The target is a cupin-superfamily mannose-6-phosphate isomerase from Bacteroidota: MVEINNALEIIENLPPDNIMNQKVSFLTGDENASLFIIELNYNQSLPPHYHTKDIEIYYILSGQGTITTKFYSQEKNTDQLSQPVKKGDSFTIHPFQIHQISNQYSETLQILALAPSSHNGTDRHFAEL

The starting binder is a nanobody: DVQLVESGGGVVQPGGSLRLSCVASGYDSRHYDMGWYRQAPGKEREKVAHINVIFGTGYADSAKGRFTISRDESKNTVYLQMNSLRPEDTAAYYCRAEYNVHKVDYWGQGTLVTVSS

Co-folded model of the target and the binder:
């Protein structure tokens, strides 16, 4: 028997939180691969960060936004790139890619993210863009 | 079941600092948001800080710039670093673990912080 979790039901039913500006929830998986739903409203973004191992996959479930990336380097500043994303888009974040997903539009942006669980723990390194 | 044990409270002078710890057992950090709440005498309990399952953080206006929540997954511990403490920060401080998939949450027993002028 498998446990079945509906991302839209979970995110819709998250309690209001007057100090958190973003809705995020674990959906399913294990330490090797975990799936999360992330909801960003107007003018919200995730903090920029990178990972040192393994990839992370994003899928845009609804809305539109911007993915901003920059290669991490201790020795020099590297070029920043911003790319529009919309419903149905998917992309891969590679090790040492600093990334930030953001929503500049009034429509809510909902994103599925798949990564090893370490990407939300010991292998999550905050960085400036 | 998740069990949470807070520590690190005490008596400090205004402007001082304290670091609260919340040690969890039976805890899978992938599944739980964590928060710090406080309750001053004669007041309702209020959330002061929150850290979600992807390490996103948020703070009450009264805590912004002075308090920092963090999580050490290897020790199953959540911290609240409190700097520039004021007498109005005097309260019992509680950590809370929220399992959003099943709407279950757990509370610690609390640790007392007193800021005396």
């Amino acid at each position: 028997m498998v446990e079945i979790n509906n991302a839209l039901e979970i995110i819709e039913n998250l309690p209001p939180d007057n100090i958190m500006n973003q809705k995020v929830s674990f959906l399913t998986g294990d330490e090797n691969a975990s799936l999360f739903i992330i909801e960003l409203n107007y003018n919200q973004s995730l903090p920029p960060h990178y990972h040192t191992k393994d990839i992370e996959i994003y899928y845009i479930l609804s809305g539109q936004g911007t993915i901003t990336t920059k290669f991490y380097s201790q020795e020099k500043n590297t070029d920043q790139l911003s790319q529009p994303v919309k419903k149905g888009d998917s992309f891969t974040i590679h090790p040492f890619q600093i990334h930030q997903i953001s929503n500049q539009y009034s429509e809510t942006l909902q994103i599925l993210a798949l990564a090893p669980s370490s990407h939300n723990g010991t292998d999550r390194h905050f960085a400036e863009l | 079941d998740v069990q949470l044990v807070e520590s690190g409270g005490g008596v400090v002078q205004p402007g001082g600092s304290l670091r609260l710890s919340c040690v969890a057992s039976g805890y899978d950090s992938r599944h739980y948001d964590m928060g710090w709440y406080r309750q001053a005498p004669g007041k309702e309990r209020e959330k002061v800080a929150h850290i979600n399952v992807i390490f996103g953080t948020g703070y009450a206006d009264s805590a912004k710039g002075r308090f920092t929540i963090s999580r050490d997954e290897s020790k199953n511990t959540v911290y609240l670093q409190m700097n520039s403490l004021r007498p109005e920060d005097t309260a019992a401080y509680y950590c809370r673990a929220e399992y959003n998939v099943h709407k279950v949450d757990y509370w610690g027993q609390g640790t007392l912080v007193t800021v005396s002028s």

The site spans target strands bearing V24, S25, F26 and F36, and loops that include L14, I19, M20, L46 and N120. The binder's CDR2 loop makes most of the contacts, flanked by CDR1 and CDR3, while its framework K47 forms a salt bridge with target D17. Numbering is sequential along each chain, and every change is to the binder. All structures and binding changes here are computational predictions, not observations.

What does H31I+N52F+I54T+G58W do to the starting design? It is predicted to impair binding severely, and no reliable complex emerges. In CDR2, I54 loses a greasy side chain that lay against target V24, F36 and L46, while large rings arrive near M20. Lost packing and crowding are both plausible causes.

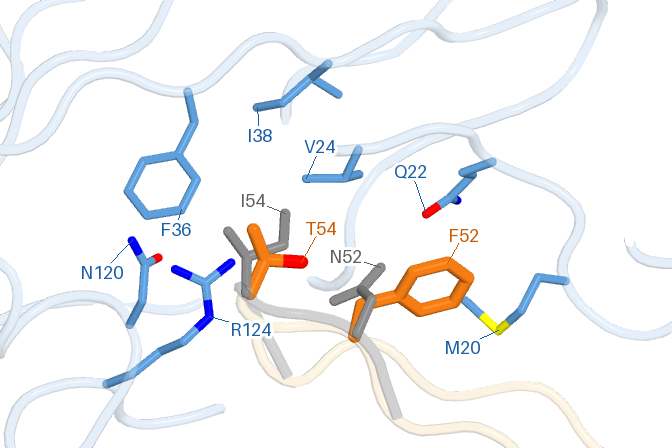
I54T and N52F near target M20, V24 and F36, overlaid on the earlier pose, with old side chains gray, new ones orange and target residues blue. Here and below, any dashes link polar atoms that lie close in one sampled model; the text goes by what most predictions agree on, which may be fewer bonds.

How does F55Y+T57S+G58A+N100L fare? Predicted affinity is far lower, again without a trustworthy pose. Originally F55 rests on target N120 and G121, N100 rests on L14, and T57 and G58 only graze the target. These contacts do not reveal which change matters.

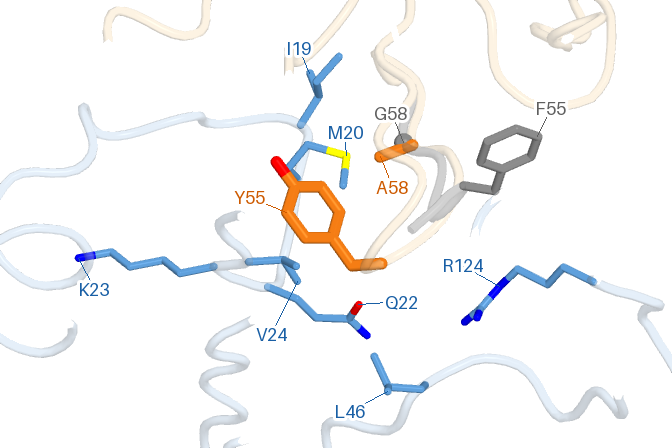
F55Y and G58A near target I19, M20 and R124, overlaid on the earlier pose.

And H31G+I54L+F55G+K103R? This variant is expected to be a much weaker binder, and its placement is uncertain. The glycines remove rings that lay on target F26 and on N120 and G121, which may leave too little surface to hold it.

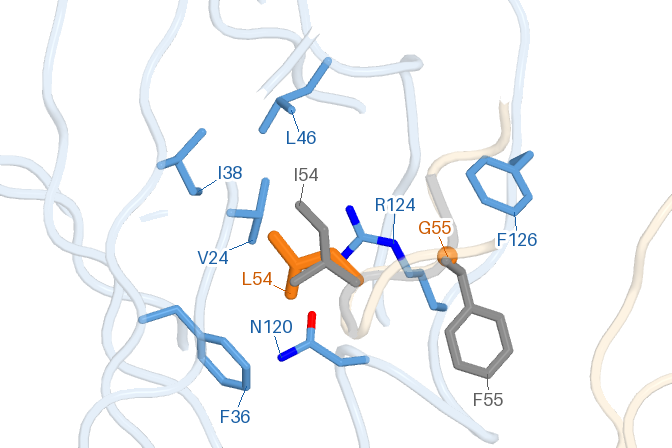
I54L and F55G near target V24, F36 and N120, overlaid on the earlier pose.

What follows from R30P+V53P+G58V+K103R? The set is computed to be highly unfavorable, with no dependable pose. R30 in CDR1 had touched target D30 and S117, and V53 had touched S25 and F36. Proline restricts the backbone and could distort either loop, though neither change is tested alone.

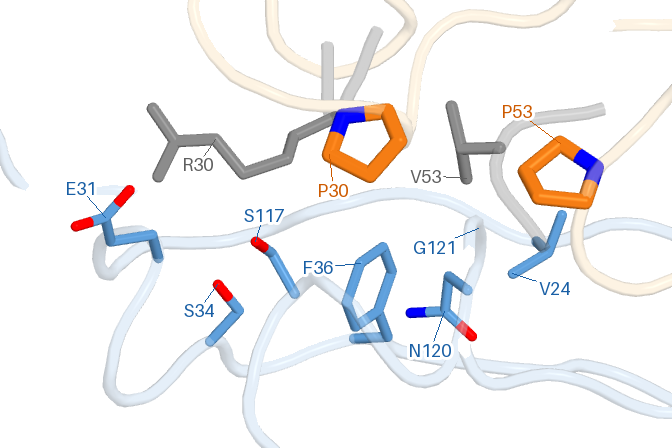
R30P and V53P near target V24, F36 and S117.

What about N100T alone, in CDR3? Predicted affinity is essentially unchanged. Threonine keeps the contact with target L14 and adds a hydrogen bond to S25, so an extra bond need not bring a gain. The starting sequence remains the working design.

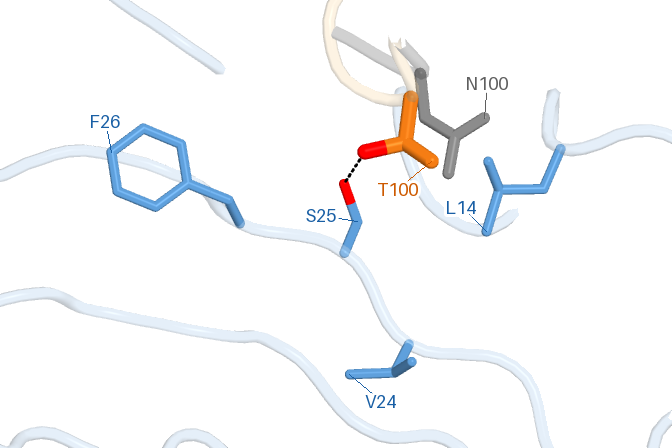
N100T beside target L14 and S25.

Where does N52D lead? It is predicted to diminish binding. Asparagine sat against target M20, which aspartate hardly reaches, and neighboring V53 loses F36 despite new contacts elsewhere. A charge is probably costly beside this nonpolar patch.

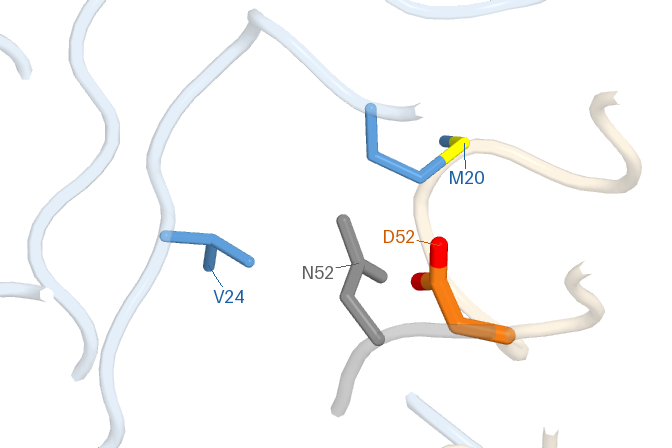
N52D beside target M20 and V24.

What happens with G56M, also in CDR2? It is predicted to improve binding. Glycine only brushed target M20, whereas methionine reaches Q22, L46 and P47. Its flexible, nonpolar chain appears to cover previously unused surface. This becomes the working design.

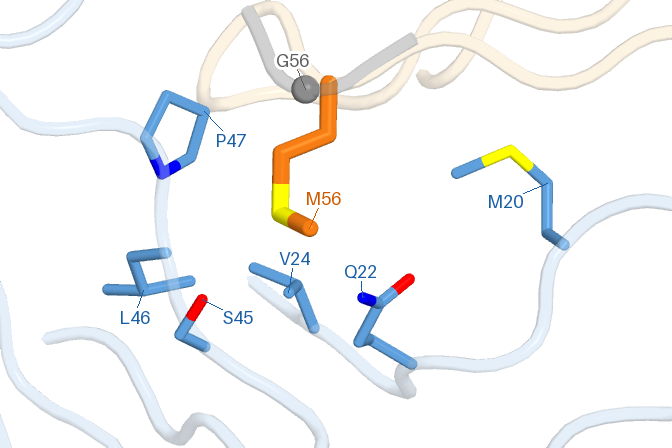
G56M beside target Q22, L46 and P47.

How does Y59F+N100R compare with it? Predicted affinity is about the same, so the pair is left behind. Either ring at 59 merely skims target I19. Arginine trades L14 for packing and a backbone hydrogen bond at P15, while binder V101 loses F26, so gains and losses may cancel.

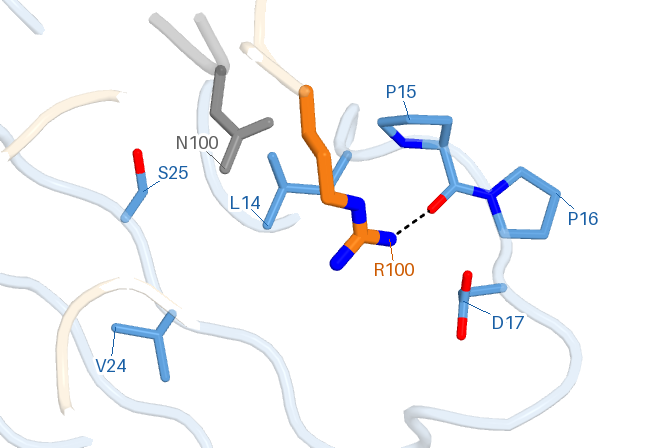
N100R near target L14 and P15.

What comes of V53T+Y59N? The pair is computed to be unfavorable. Valine pressed against target F36, but the similarly shaped threonine scarcely meets it, suggesting that a hydroxyl suits this aromatic surface poorly. Position 59 stays marginal, although binder H50 loses I19, so Y59N may contribute.

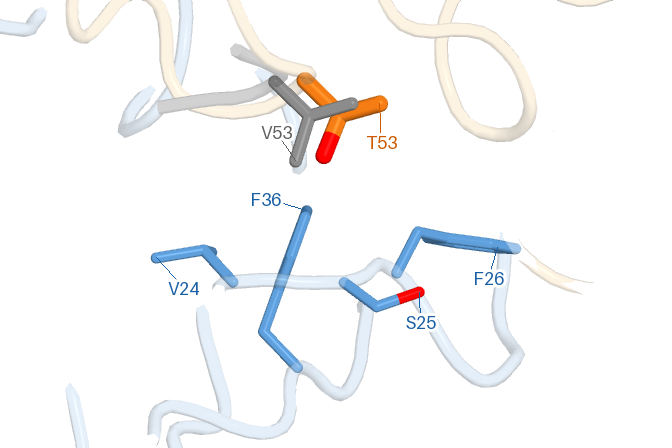
V53T beside target F26 and F36.

What does I54T do on its own? It is predicted to impair binding drastically, leaving no credible pose. Isoleucine nestled among target V24, F36, L46 and N120. Threonine is smaller and polar, and probably fills that largely hydrophobic hollow badly. This change could by itself account for the first round.

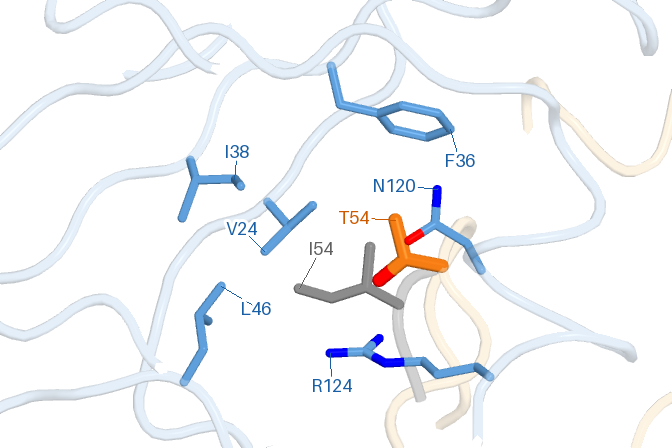
I54T among target V24, F36 and L46.

And N100Q? It is predicted to leave binding much as it was. The longer amide still lies on target L14, suggesting some freedom of size here. The working design keeps asparagine.

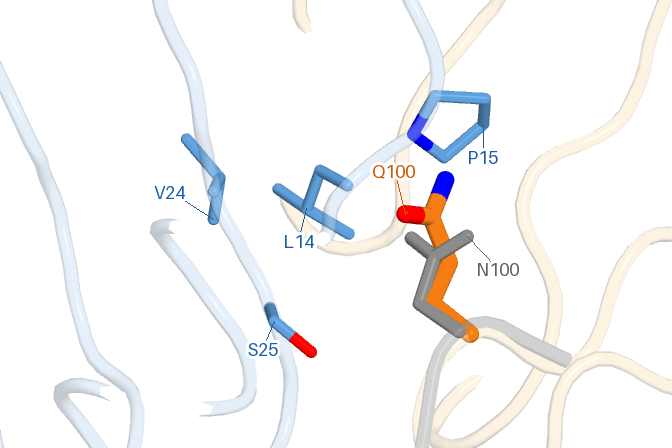
N100Q beside target L14.

How does H31G+I54L turn out? It is expected to be a comparable binder and is not adopted. Glycine nearly lets go of target F26. Leucine keeps V24, F36 and N120, exchanges L46 for I38 and makes a backbone hydrogen bond to R124. Suspicion for the third round thus shifts toward F55G or K103R, though that round lacked M56.

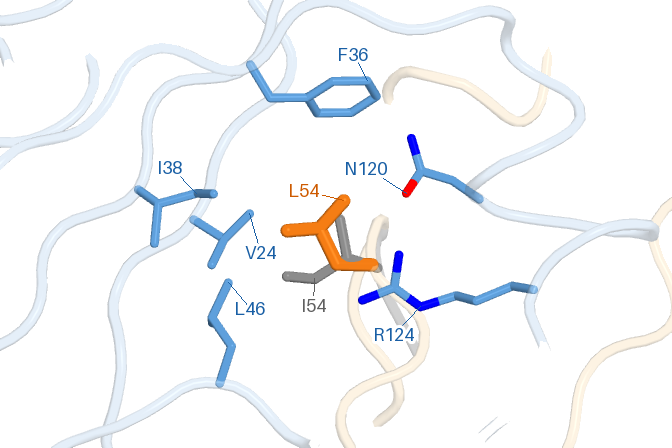
I54L among target V24, F36, I38 and R124.

What of I54L+V101P? The pair is computed to be roughly neutral, and the working design stands. Leucine now lies against target V24, I38 and L46, while proline in CDR3 keeps I10 but loses F26. The hollow seems to accept either isomer of this large hydrocarbon side chain.

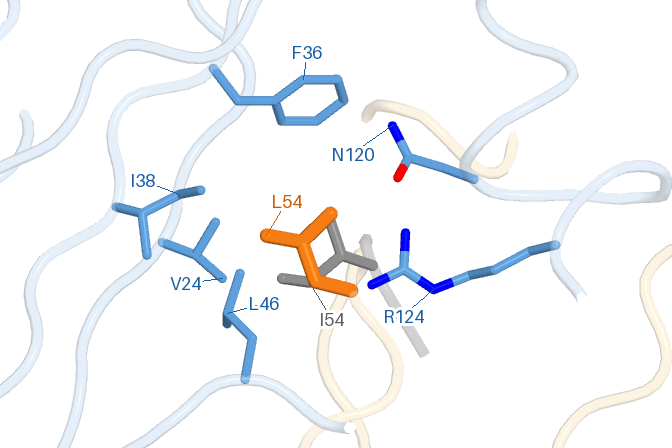
I54L among target V24, I38 and L46.

What is the effect of N52L? Predicted affinity is lower. Leucine shifts from target M20 to V24, and its neighbors slip: H50 loses M20, I54 loses N120 and M56 loses P47. New CDR1 hydrogen bonds do not compensate. Since aspartate also fared worse, a compact, neutral amide may seat this loop best.

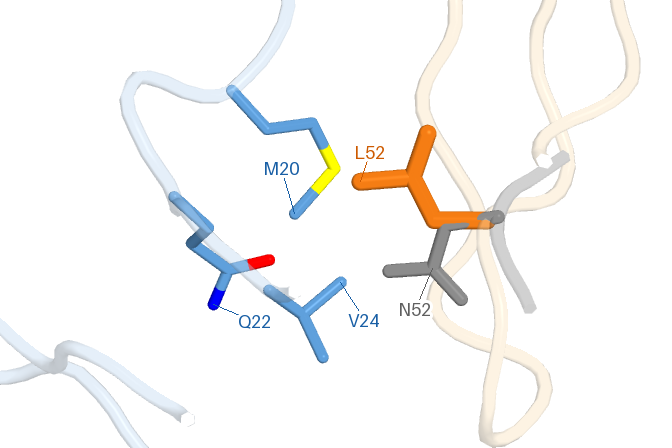
N52L beside target M20 and V24.

Where does R30S+Y59I leave things? Little change in binding is predicted, and neither is kept. Serine gives up arginine's packing on target D30 and S117, while binder H31 gains a hydrogen bond to S34 and Y99 meets F26, perhaps offsetting the loss. Isoleucine at 59 remains peripheral.

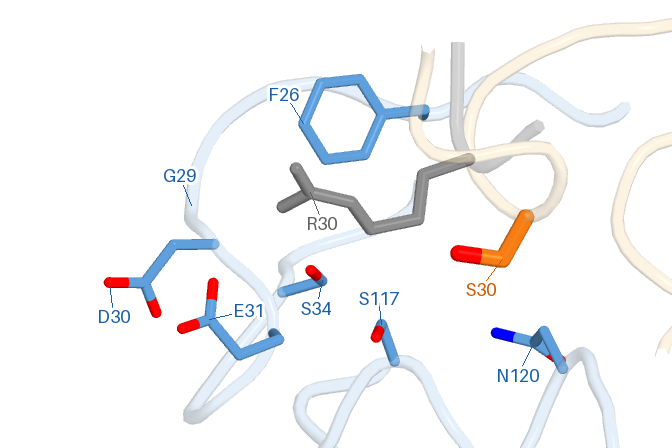
R30S near target D30, S34 and S117.

What results from N100T+K103H, both in CDR3? The pair is predicted to boost binding and becomes the working design. Threonine again touches target L14 and bonds to S25, while histidine extends lysine's contact with N13 to L14. N100T alone was neutral in the starting design, so the gain may come from histidine or from the combination.

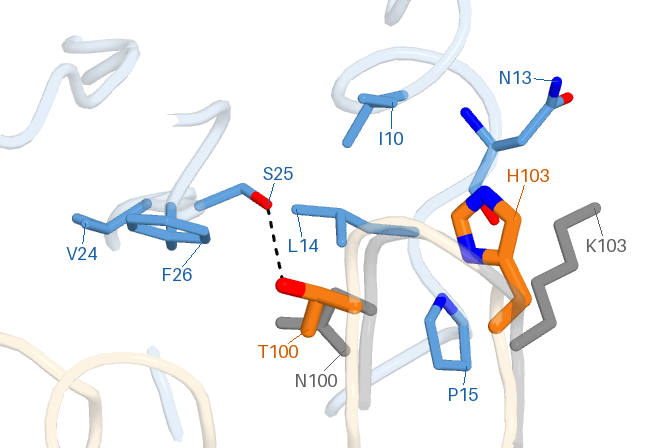
N100T and K103H near target N13, L14 and S25.

How does R30K+H50V+I54V+Y99S do? It is expected to be a weaker binder. Lysine moves from target S117 to F26 and F36, V50 lacks the I19 contact, V54 loses N120 and S99 leaves F26. Binder T100 also loses L14 and S25. Smaller side chains probably thin the packing, but no single change can be blamed.

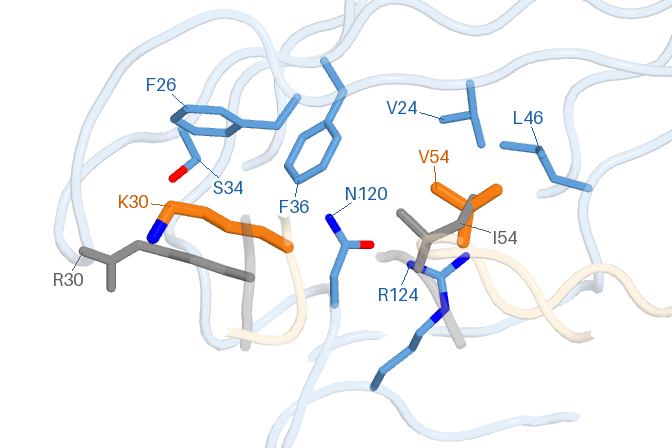
I54V and R30K near target V24, F26, F36 and L46.

What happens with D28N+F55Y+H103Q+D105S? The set is predicted to improve binding greatly, and all of it is kept. Tyrosine retains target N120 and G121, adds R124 and hydrogen-bonds to the G121 backbone. Glutamine swaps packing on N13 and L14 for a bond to the N13 backbone. N28 just grazes target D30 and E31, and S105 makes no lasting contact, but removing two negative charges may ease repulsion from this acidic target. Credit cannot be divided, and F55Y also appeared, with different partners, in the poorly ranked second round.

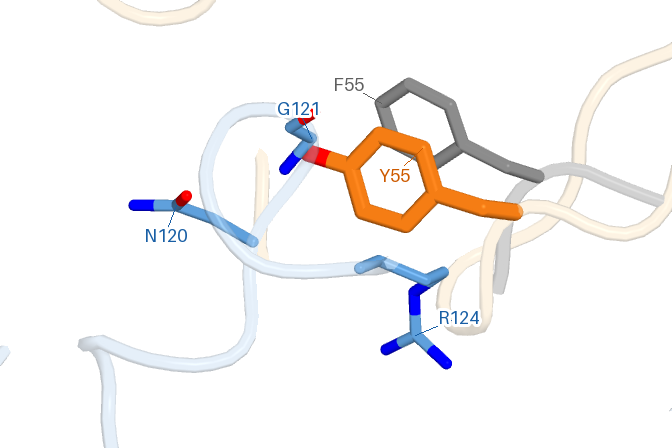
F55Y beside target N120, G121 and R124.

This is the best design overall, with a confidently modelled interface and far higher predicted affinity than the start. It carries D28N+F55Y+G56M+N100T+K103Q+D105S: DVQLVESGGGVVQPGGSLRLSCVASGYNSRHYDMGWYRQAPGKEREKVAHINVIYMTGYADSAKGRFTISRDESKNTVYLQMNSLRPEDTAAYYCRAEYTVHQVSYWGQGTLVTVSS

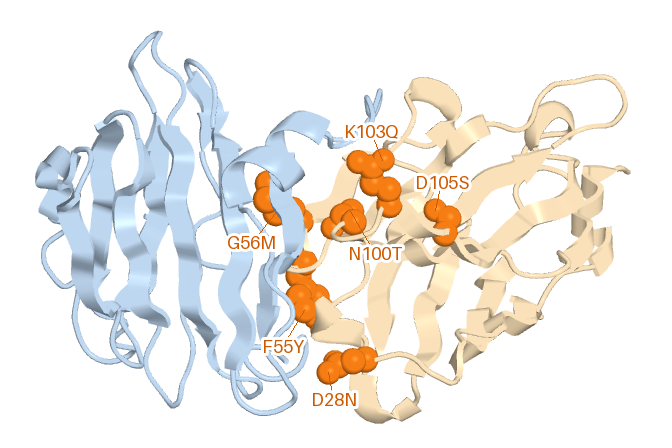
The whole final complex, with the target pale blue, the binder pale orange and side chains that differ from the start as orange spheres.

Against this target, the predictions favor a hydrophobic CDR2 core: isoleucine or leucine at 54 among target V24, F36, I38 and L46, valine at 53 against F36, and methionine at 56 reaching Q22, L46 and P47. Beside it they favor asparagine at 52 on target M20 and an aromatic ring at 55 on N120 and G121, tyrosine in the best design. That design also retains binder K47 and H50 at the target's D17–M20 loop, and uses polar T100 and Q103 to bond with target S25 and N13. Binder positions 30, 31, 59 and 100 appear more forgiving, and removing acids at 28 and 105 may help.

The predictions argue most clearly against threonine at 54 and aspartate or leucine at 52. With less certainty, because these changes came in groups, they discourage a polar residue at 53, prolines at 30 and 53, glycine at 55 and any side chain at 58.